Side-chain swaps in a minibinder against a PR-Set7-like methyltransferase

The target was a PR-Set7-like histone-lysine N-methyltransferase from the fish group Clupeocephala, possibly a single domain of it.

Target sequence: MNPKGVCPEEEALHFIASEKDKDIFQKKFISEDKGHGVIATRNIEPGEFLLEYVGRHISGSEGEDLVKEYSAEDAAFLHFYNFQGQNFCIDGSKDTARLGRFINDDHIKPNSKIKIILDEQQKPHLCVFAMTEILAGEEIVYNYENPNCQWRQMKK

The site spanned helices, strands and loops, and the binder was a helical chain of 63 residues.

Starting binder: MAGFFFFIMVRMLKKNFPDISEEELQEFAEKMRAVGDAASKKEKIKILQEIMEELKERRKRRQ

Predicted starting complex, target first:
């Protein structure tokens, strides 16, 4: 919980609207295999809002076409998700100062998860929240195969 | 069940290669499963792109 009484989802909405990242993260080269990742610069409590996965909002079909057209490096920044039975994609391949697109996946020991947060216009945003305590110096990681990919399970 | 990339692969293969045979689909599904959970997102995308290029080449040889 946020020490100031603001719930994590309300904090996410604030940063969505301001179009800025929280000043508690840094981009860092992790290894040859992972490339760059995102490091916490202070301790983070479970449930706390971290970062938004920012990019160009496109349809799932458009994202699939881009997987074909992009280099593997750029296509790795395409983030697919299902919302209300429809497939969407966020194209994070553009180089910006925003950090969310650099968060690496970890299928074994993630410390964060993605949630869909609706803004005032009911537009979905992919926001990352801590699952566990994250100490200063630790890398933020989530499981890309998260439960928000529910379209396969929502058929009738 | 296979993860999110398996589903995306199947959709893309059927969309881009409507004449794909069940044998071809099974062949490339097994190739993607063999990559494993430890593989990075980038590595899985590379394999998918390679599969699509191979299917494209097969279609050229049929003509």
């Amino acid at each position: 919980m946020n020490p100031k009484g603001v719930c994590p989802e309300e904090e996410a909405l604030h940063f969505i609207a301001s179009e800025k990242d929280k000043d508690i993260f840094q981009k860092k080269f992790i290894s040859e295999d992972k490339g760059h990742g995102v490091i916490a610069t202070r301790n983070i409590e479970p449930g706390e809002f971290l970062l938004e996965y920012v990019g160009r909002h496109i349809s799932g079909s458009e994202g699939e076409d881009l997987v074909k057209e992009y280099s593997a490096e750029d296509a790795a920044f395409l983030h697919f998700y299902n919302f209300q039975g429809q497939n969407f994609c966020i194209d994070g391949s553009k180089d910006t100062a925003r950090l969310g697109r650099f968060i690496n996946d970890d299928h074994i020991k993630p410390n964060s998860k993605i949630k869909i947060i609706l803004d005032e216009q009911q537009k979905p945003h992919l926001c990352v929240f801590a699952m566990t305590e994250i100490l200063a110096g630790e890398e933020i990681v989530y499981n890309y195969e998260n439960p928000n990919c529910q379209w396969r399970q929502m058929k009738k | 069940m296979a993860g999110f990339f398996f589903f995306i692969m199947v959709r893309m293969l059927k969309k881009n290669f409507p004449d794909i045979s069940e044998e071809e689909l099974q062949e490339f599904a097994e190739k993607m499963r063999a990559v494993g959970d430890a593989a990075s997102k980038k590595e899985k995308i590379k394999i998918l792109q390679e599969i699509m290029e191979e299917l494209k080449e097969r279609r050229k040889r049929r003509q």

On the target, a helix presented S61, E64, D65, V67 and K68, near an alanine-rich patch (A72, A75, A76) and the aromatics F80, Y144 and W151. The binder met these with its first helix (F4 to N16) and its third (K41 to M52). All structures and outcomes here were computed, not measured in an assay. Each variant was compared with the baseline, the best design up to then.

1. M12R ranked far lower than the starting design. Binder M12 had rested against target E64 and V67, and with arginine the complex could not be modelled reliably. Although E64 offered an opposite charge, the spot probably favored a nonpolar chain able to cover V67.

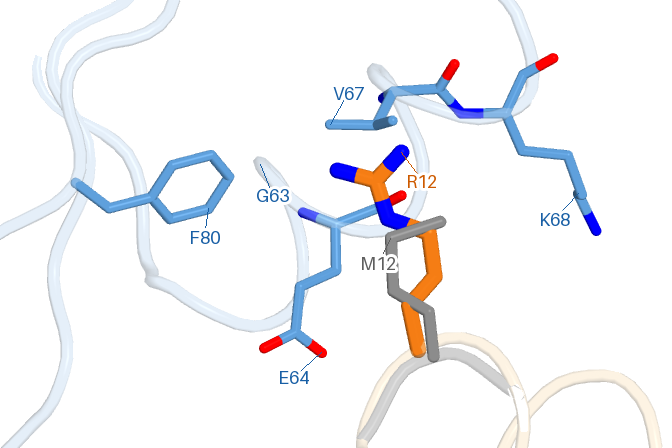
M12R overlaid on the earlier pose near target E64, V67 and K68, with the old side chain gray, the new one orange and target residues blue. Here and below, any dashes link polar atoms that lie close in one sampled model; the text counts only contacts that most of the models share.

2. A2D, F5P and M12A together were expected to reduce affinity. Binder A2 had no lasting contact, F5 had leaned on target Y144, and M12 on E64 and V67. No dependable pose emerged. Proline can disturb a helix and alanine would reach less of V67, but neither effect was isolated.

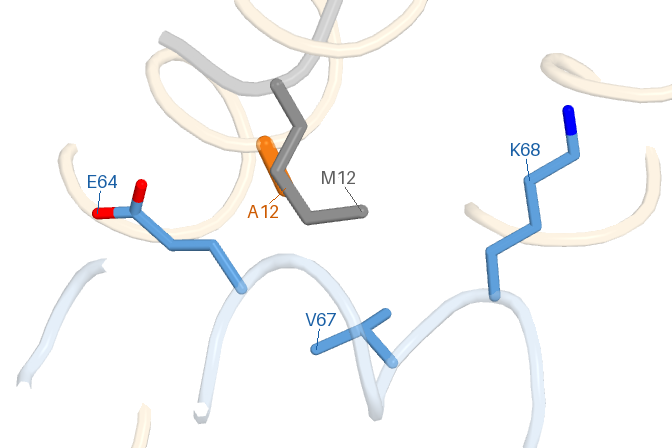
M12A beside target E64, V67 and K68.

3. Pairing M12R with K44E was predicted to destabilize the complex severely. Binder K44 had only grazed target H107 and E145, and the new placement was uncertain. Glutamate might repel E145, but M12R alone had already caused a large drop, so little could be learned about position 44.

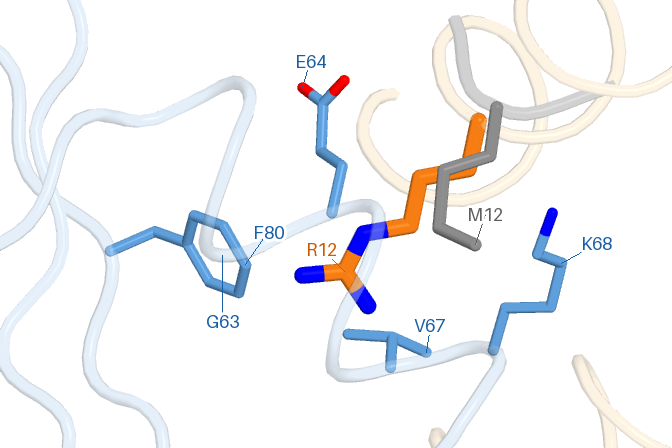
M12R overlaid on the earlier pose, with target E64, V67, K68 and F80.

4. M52R underperformed badly in silico. The binder's methionine had lain along target K68, whose hydrocarbon stem can serve as a nonpolar surface. Arginine gave no trustworthy pose, plausibly because it brought one positive charge up to another.

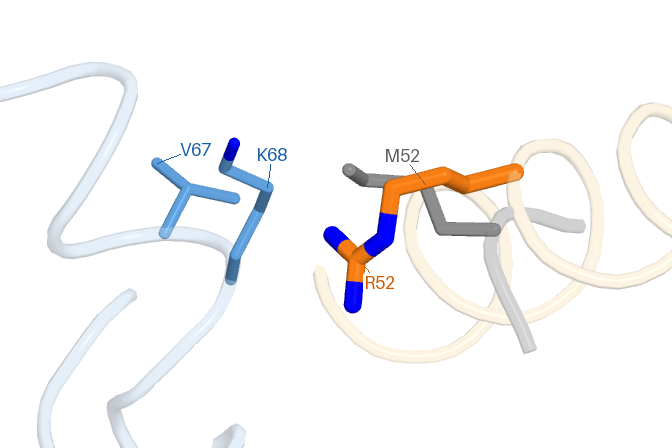
M52R next to target V67 and K68.

5. The variant with G3R, F5D and N16Q ranked lower. Binder G3 had brushed target E145, F5 had met Y144, and N16 had hydrogen-bonded to K68. Aspartate near the acidic E145, or an overlong amide at 16, could have interfered, but the pose was too uncertain to tell.

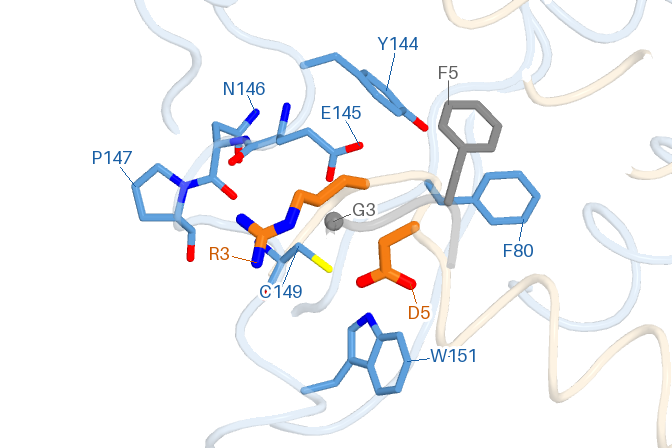
G3R and F5D overlaid on the earlier pose near target F80, Y144, E145 and W151.

6. R11E, M12E and Q49D were predicted to be very harmful as a set, and left the binding mode unresolved. Binder R11 had formed a salt bridge with target E64, M12 had covered V67, and Q49 had hydrogen-bonded to the backbone of V67 and Y70. The new glutamates likely faced repulsion from E64 and D65, while aspartate lacks the amide that donates to backbone carbonyls.

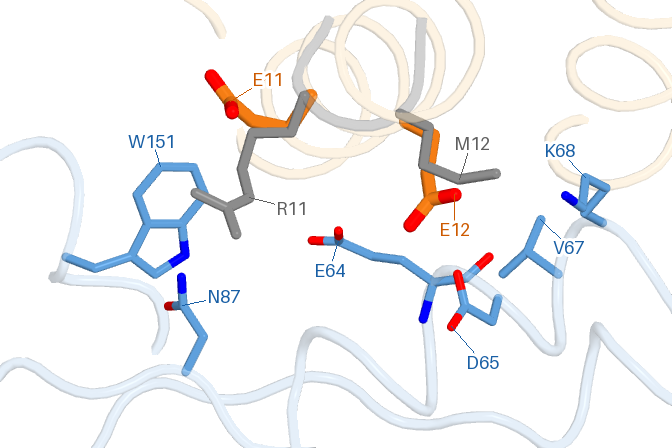
R11E and M12E overlaid on the earlier pose near target E64, D65, V67 and K68.

7. A large loss of affinity was expected from I8N with Q49I, for which no reliable pose was found. Binder I8 had sat against target F80, a ring better matched by hydrocarbon than by asparagine. Isoleucine at 49 could not make glutamine's hydrogen bonds to the target backbone. Either mismatch might have been responsible.

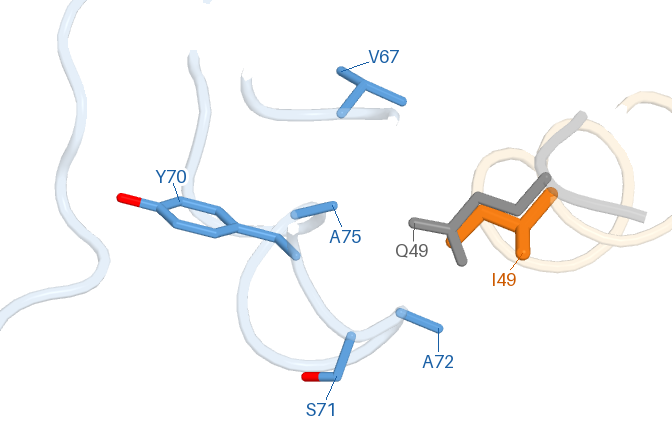
Q49I beside target V67, Y70 and A72.

8. F5N was predicted to be harmless, ranking about level with the baseline, which was retained. Binder position 5 traded target Y144 for E145 as the pose shifted. Binder F4 and F7 left W151, and F4 lost its backbone hydrogen bond to E145, while K15 gained a salt bridge to E64. The ring at 5 thus seemed dispensable.

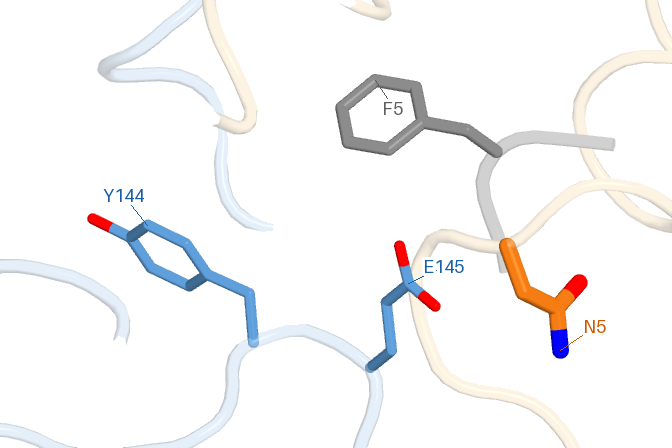
F5N with target Y144 and E145.

9. Combined, F7Y, M12Y and K15G ranked far lower and could not be placed with confidence. Binder F7 had touched target W151, and K15 had bonded to S61 and D65. Glycine removed that polar reach and tends to loosen helices, while tyrosine may have been too bulky for M12's place by V67.

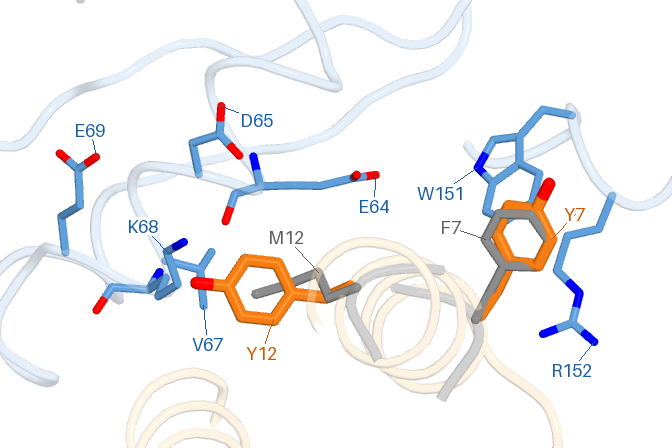
F7Y and M12Y overlaid on the earlier pose near target E64, V67, K68 and W151.

10. E43Q outperformed the starting design in silico and became the baseline. Neither side chain made a lasting contact with the target. Elsewhere, binder F4 gained target N82, and K15 gained a salt bridge to E64. Shedding a negative charge may have suited this acidic site, but no direct contact explained the improvement.

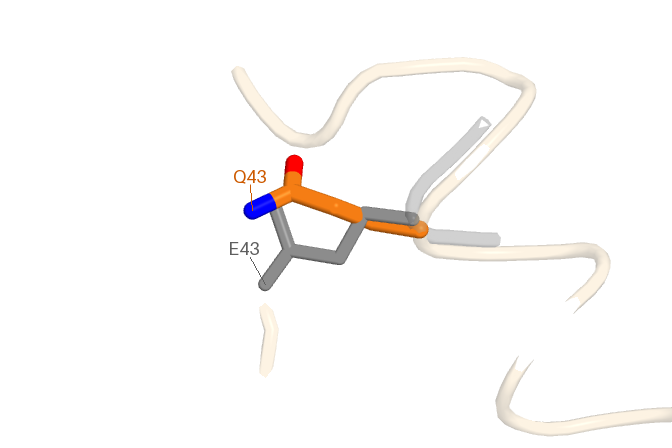
E43Q, with no target residue close enough to be drawn.

11. F7D was predicted to destabilize the complex greatly. Binder F7 had no persistent target contact in this baseline, yet aspartate left the pose undetermined. The contacts did not account for the drop.

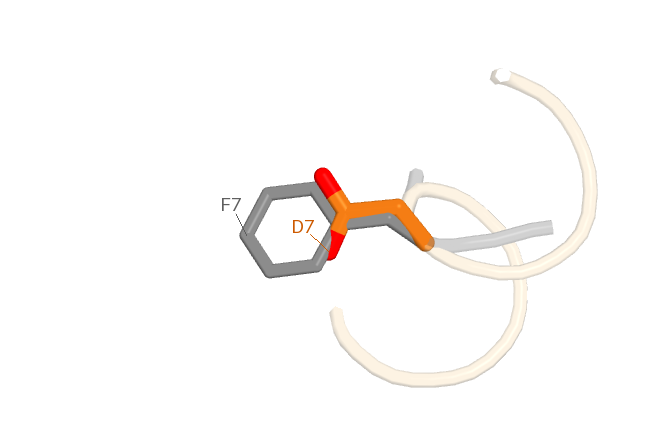
F7D overlaid on the earlier pose, with no target residue within drawing range.

12. F4I with I8L was expected to enhance affinity, and both swaps were carried forward. Binder position 4 moved from target F80, Y81, N82 and N87 to Y144 and E145, keeping its backbone hydrogen bond to E145. L8 still met F80 but exchanged N87 for E64. Binder K41 gained a backbone hydrogen bond with D105 and L48 reached V67, while K15 lost its bridge to E64. The aliphatic pair may have seated the first helix better, though neither swap was tested alone.

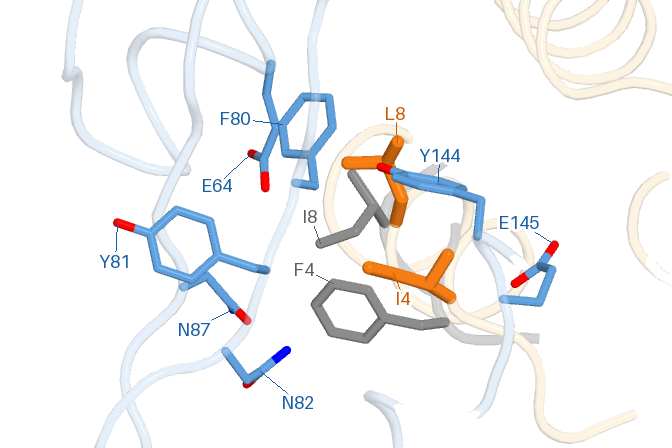
F4I and I8L among target E64, F80, N87, Y144 and E145.

13. D37L, K44A and K46M ranked far below the new baseline. Binder D37 had rested on target H107, which leucine only skimmed. Alanine gave up the salt bridge that K44 now made with E145, whereas M46 kept lysine's contact with A72. The pose shifted, and binder I4 lost its hydrogen bond to E145. Weaker anchoring at H107 and E145 was a plausible cause.

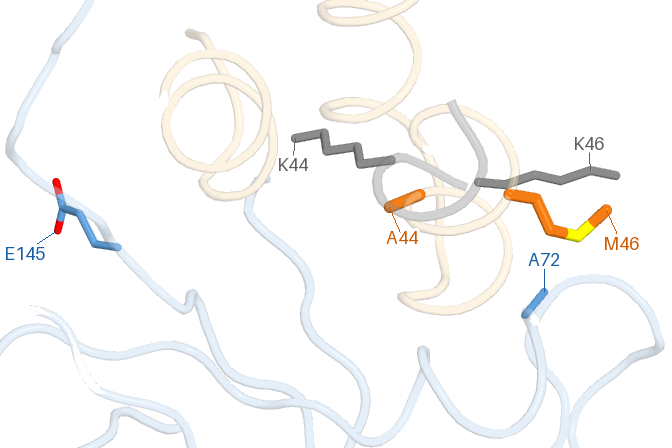
K44A and K46M with target A72 and E145.

14. Substantial harm was predicted for I4Y, M12D and K42W, which yielded no credible pose. Binder I4 had met target Y144 and E145, M12 had met E64 and V67, and K42 had met A76. Aspartate put a charge where V67 seemed to favor hydrocarbon, and the large rings may have crowded their sites.

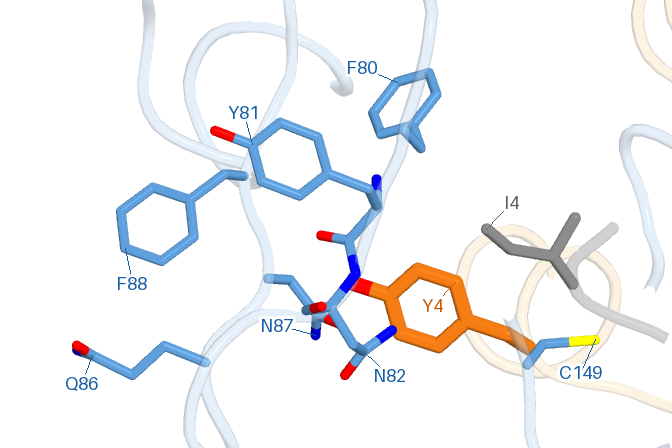
I4Y overlaid on the earlier pose near target F80, Y81, N82 and N87.

15. The combination of L8D, M12L and K15L underperformed in silico. Binder L12 preserved methionine's contacts with target E64 and V67, consistent with a nonpolar preference there. D8, however, left E64 and F80 and merely grazed Q150, and L15 could not hydrogen-bond to S61. The pose shifted, taking binder I4 and F5 off Y144. The lost contacts pointed more to positions 8 and 15 than to 12.

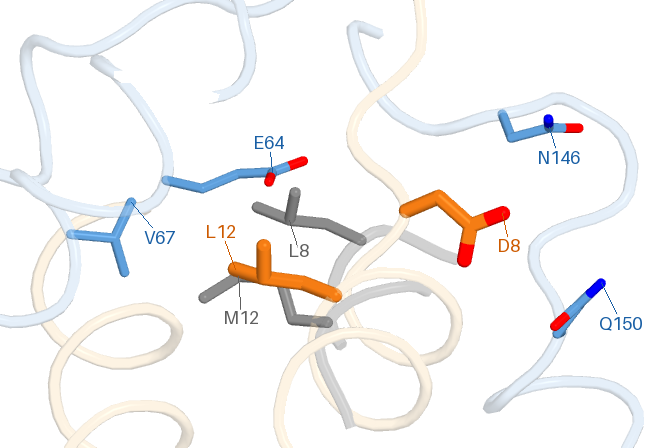
L8D and M12L near target E64, V67 and Q150, with the old binder overlaid on the new pose.

16. F7D, K14R and K42L were together predicted to stabilize the complex, and formed the next baseline. Binder positions 7 and 14 had no steady target contact before or after. Where K42 had reached only target A76, leucine also met A72 and E73, a plausible fit to the alanine-rich surface. Binder I45 gained A72, and K15 added bonds to E64 and the S61 backbone. No swap could be credited singly, and F7D, so costly in variant 11, evidently depended on its context.

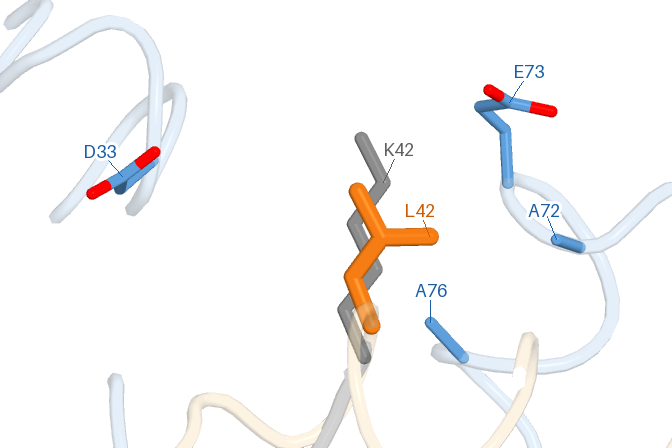
K42L with target D33, A72, E73 and A76.

17. D37H plus I45Y ranked lower, so the baseline stood. Binder H37 kept the contact with target H107. Y45 stayed on A75 but exchanged A72 for V67 and A76, while binder L42 lost A76 and K15 lost its bond to the S61 backbone. The larger ring may have displaced the neighboring leucine.

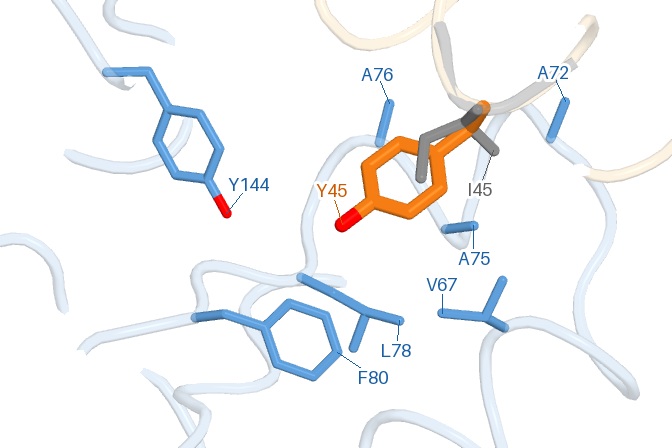
I45Y among target V67, A72, A75 and A76.

The best design was variant 16, carrying F4I, F7D, I8L, K14R, K42L and E43Q. It ranked far higher than the start, and its interface was predicted with confidence.

Final binder: MAGIFFDLMVRMLRKNFPDISEEELQEFAEKMRAVGDAASKLQKIKILQEIMEELKERRKRRQ

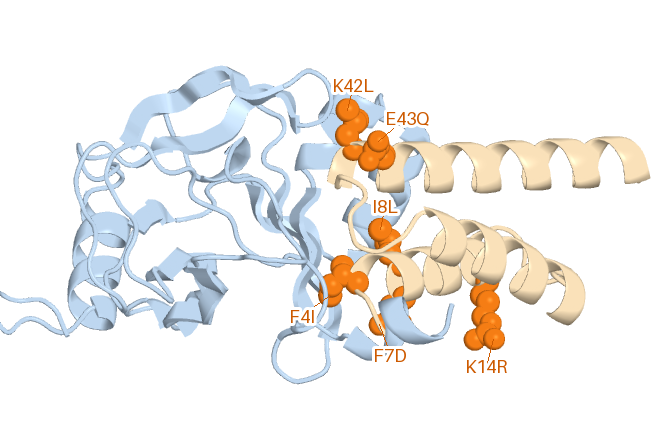
The final complex, with the target pale blue, the binder pale orange and side chains that differ from the start as orange spheres.

For this target, the predictions favored medium-sized nonpolar side chains at the heart of the interface: binder I4 against target Y144, L8 against F80, M12 and L48 against V67, L42 and I45 on the alanine patch, and M52 along K68. Around them, they favored positive residues facing the target's acids, with binder R11 and K15 at E64 and D65, and K44 at E145. Hydrogen bonds completed the modelled interface, from binder K15 to target S61, N16 to K68, K41 to the backbone of A76 and L78, and Q49 to that of V67 and Y70. Binder position 5 tolerated asparagine.

The predictions argued most directly against arginine at binder positions 12 and 52. With less certainty, since those swaps came in groups, they disfavored polar residues at 8, acids at 11 and 12, tyrosine at 4, 12 or 45, and loss of the polar side chains at 15, 44 and 49.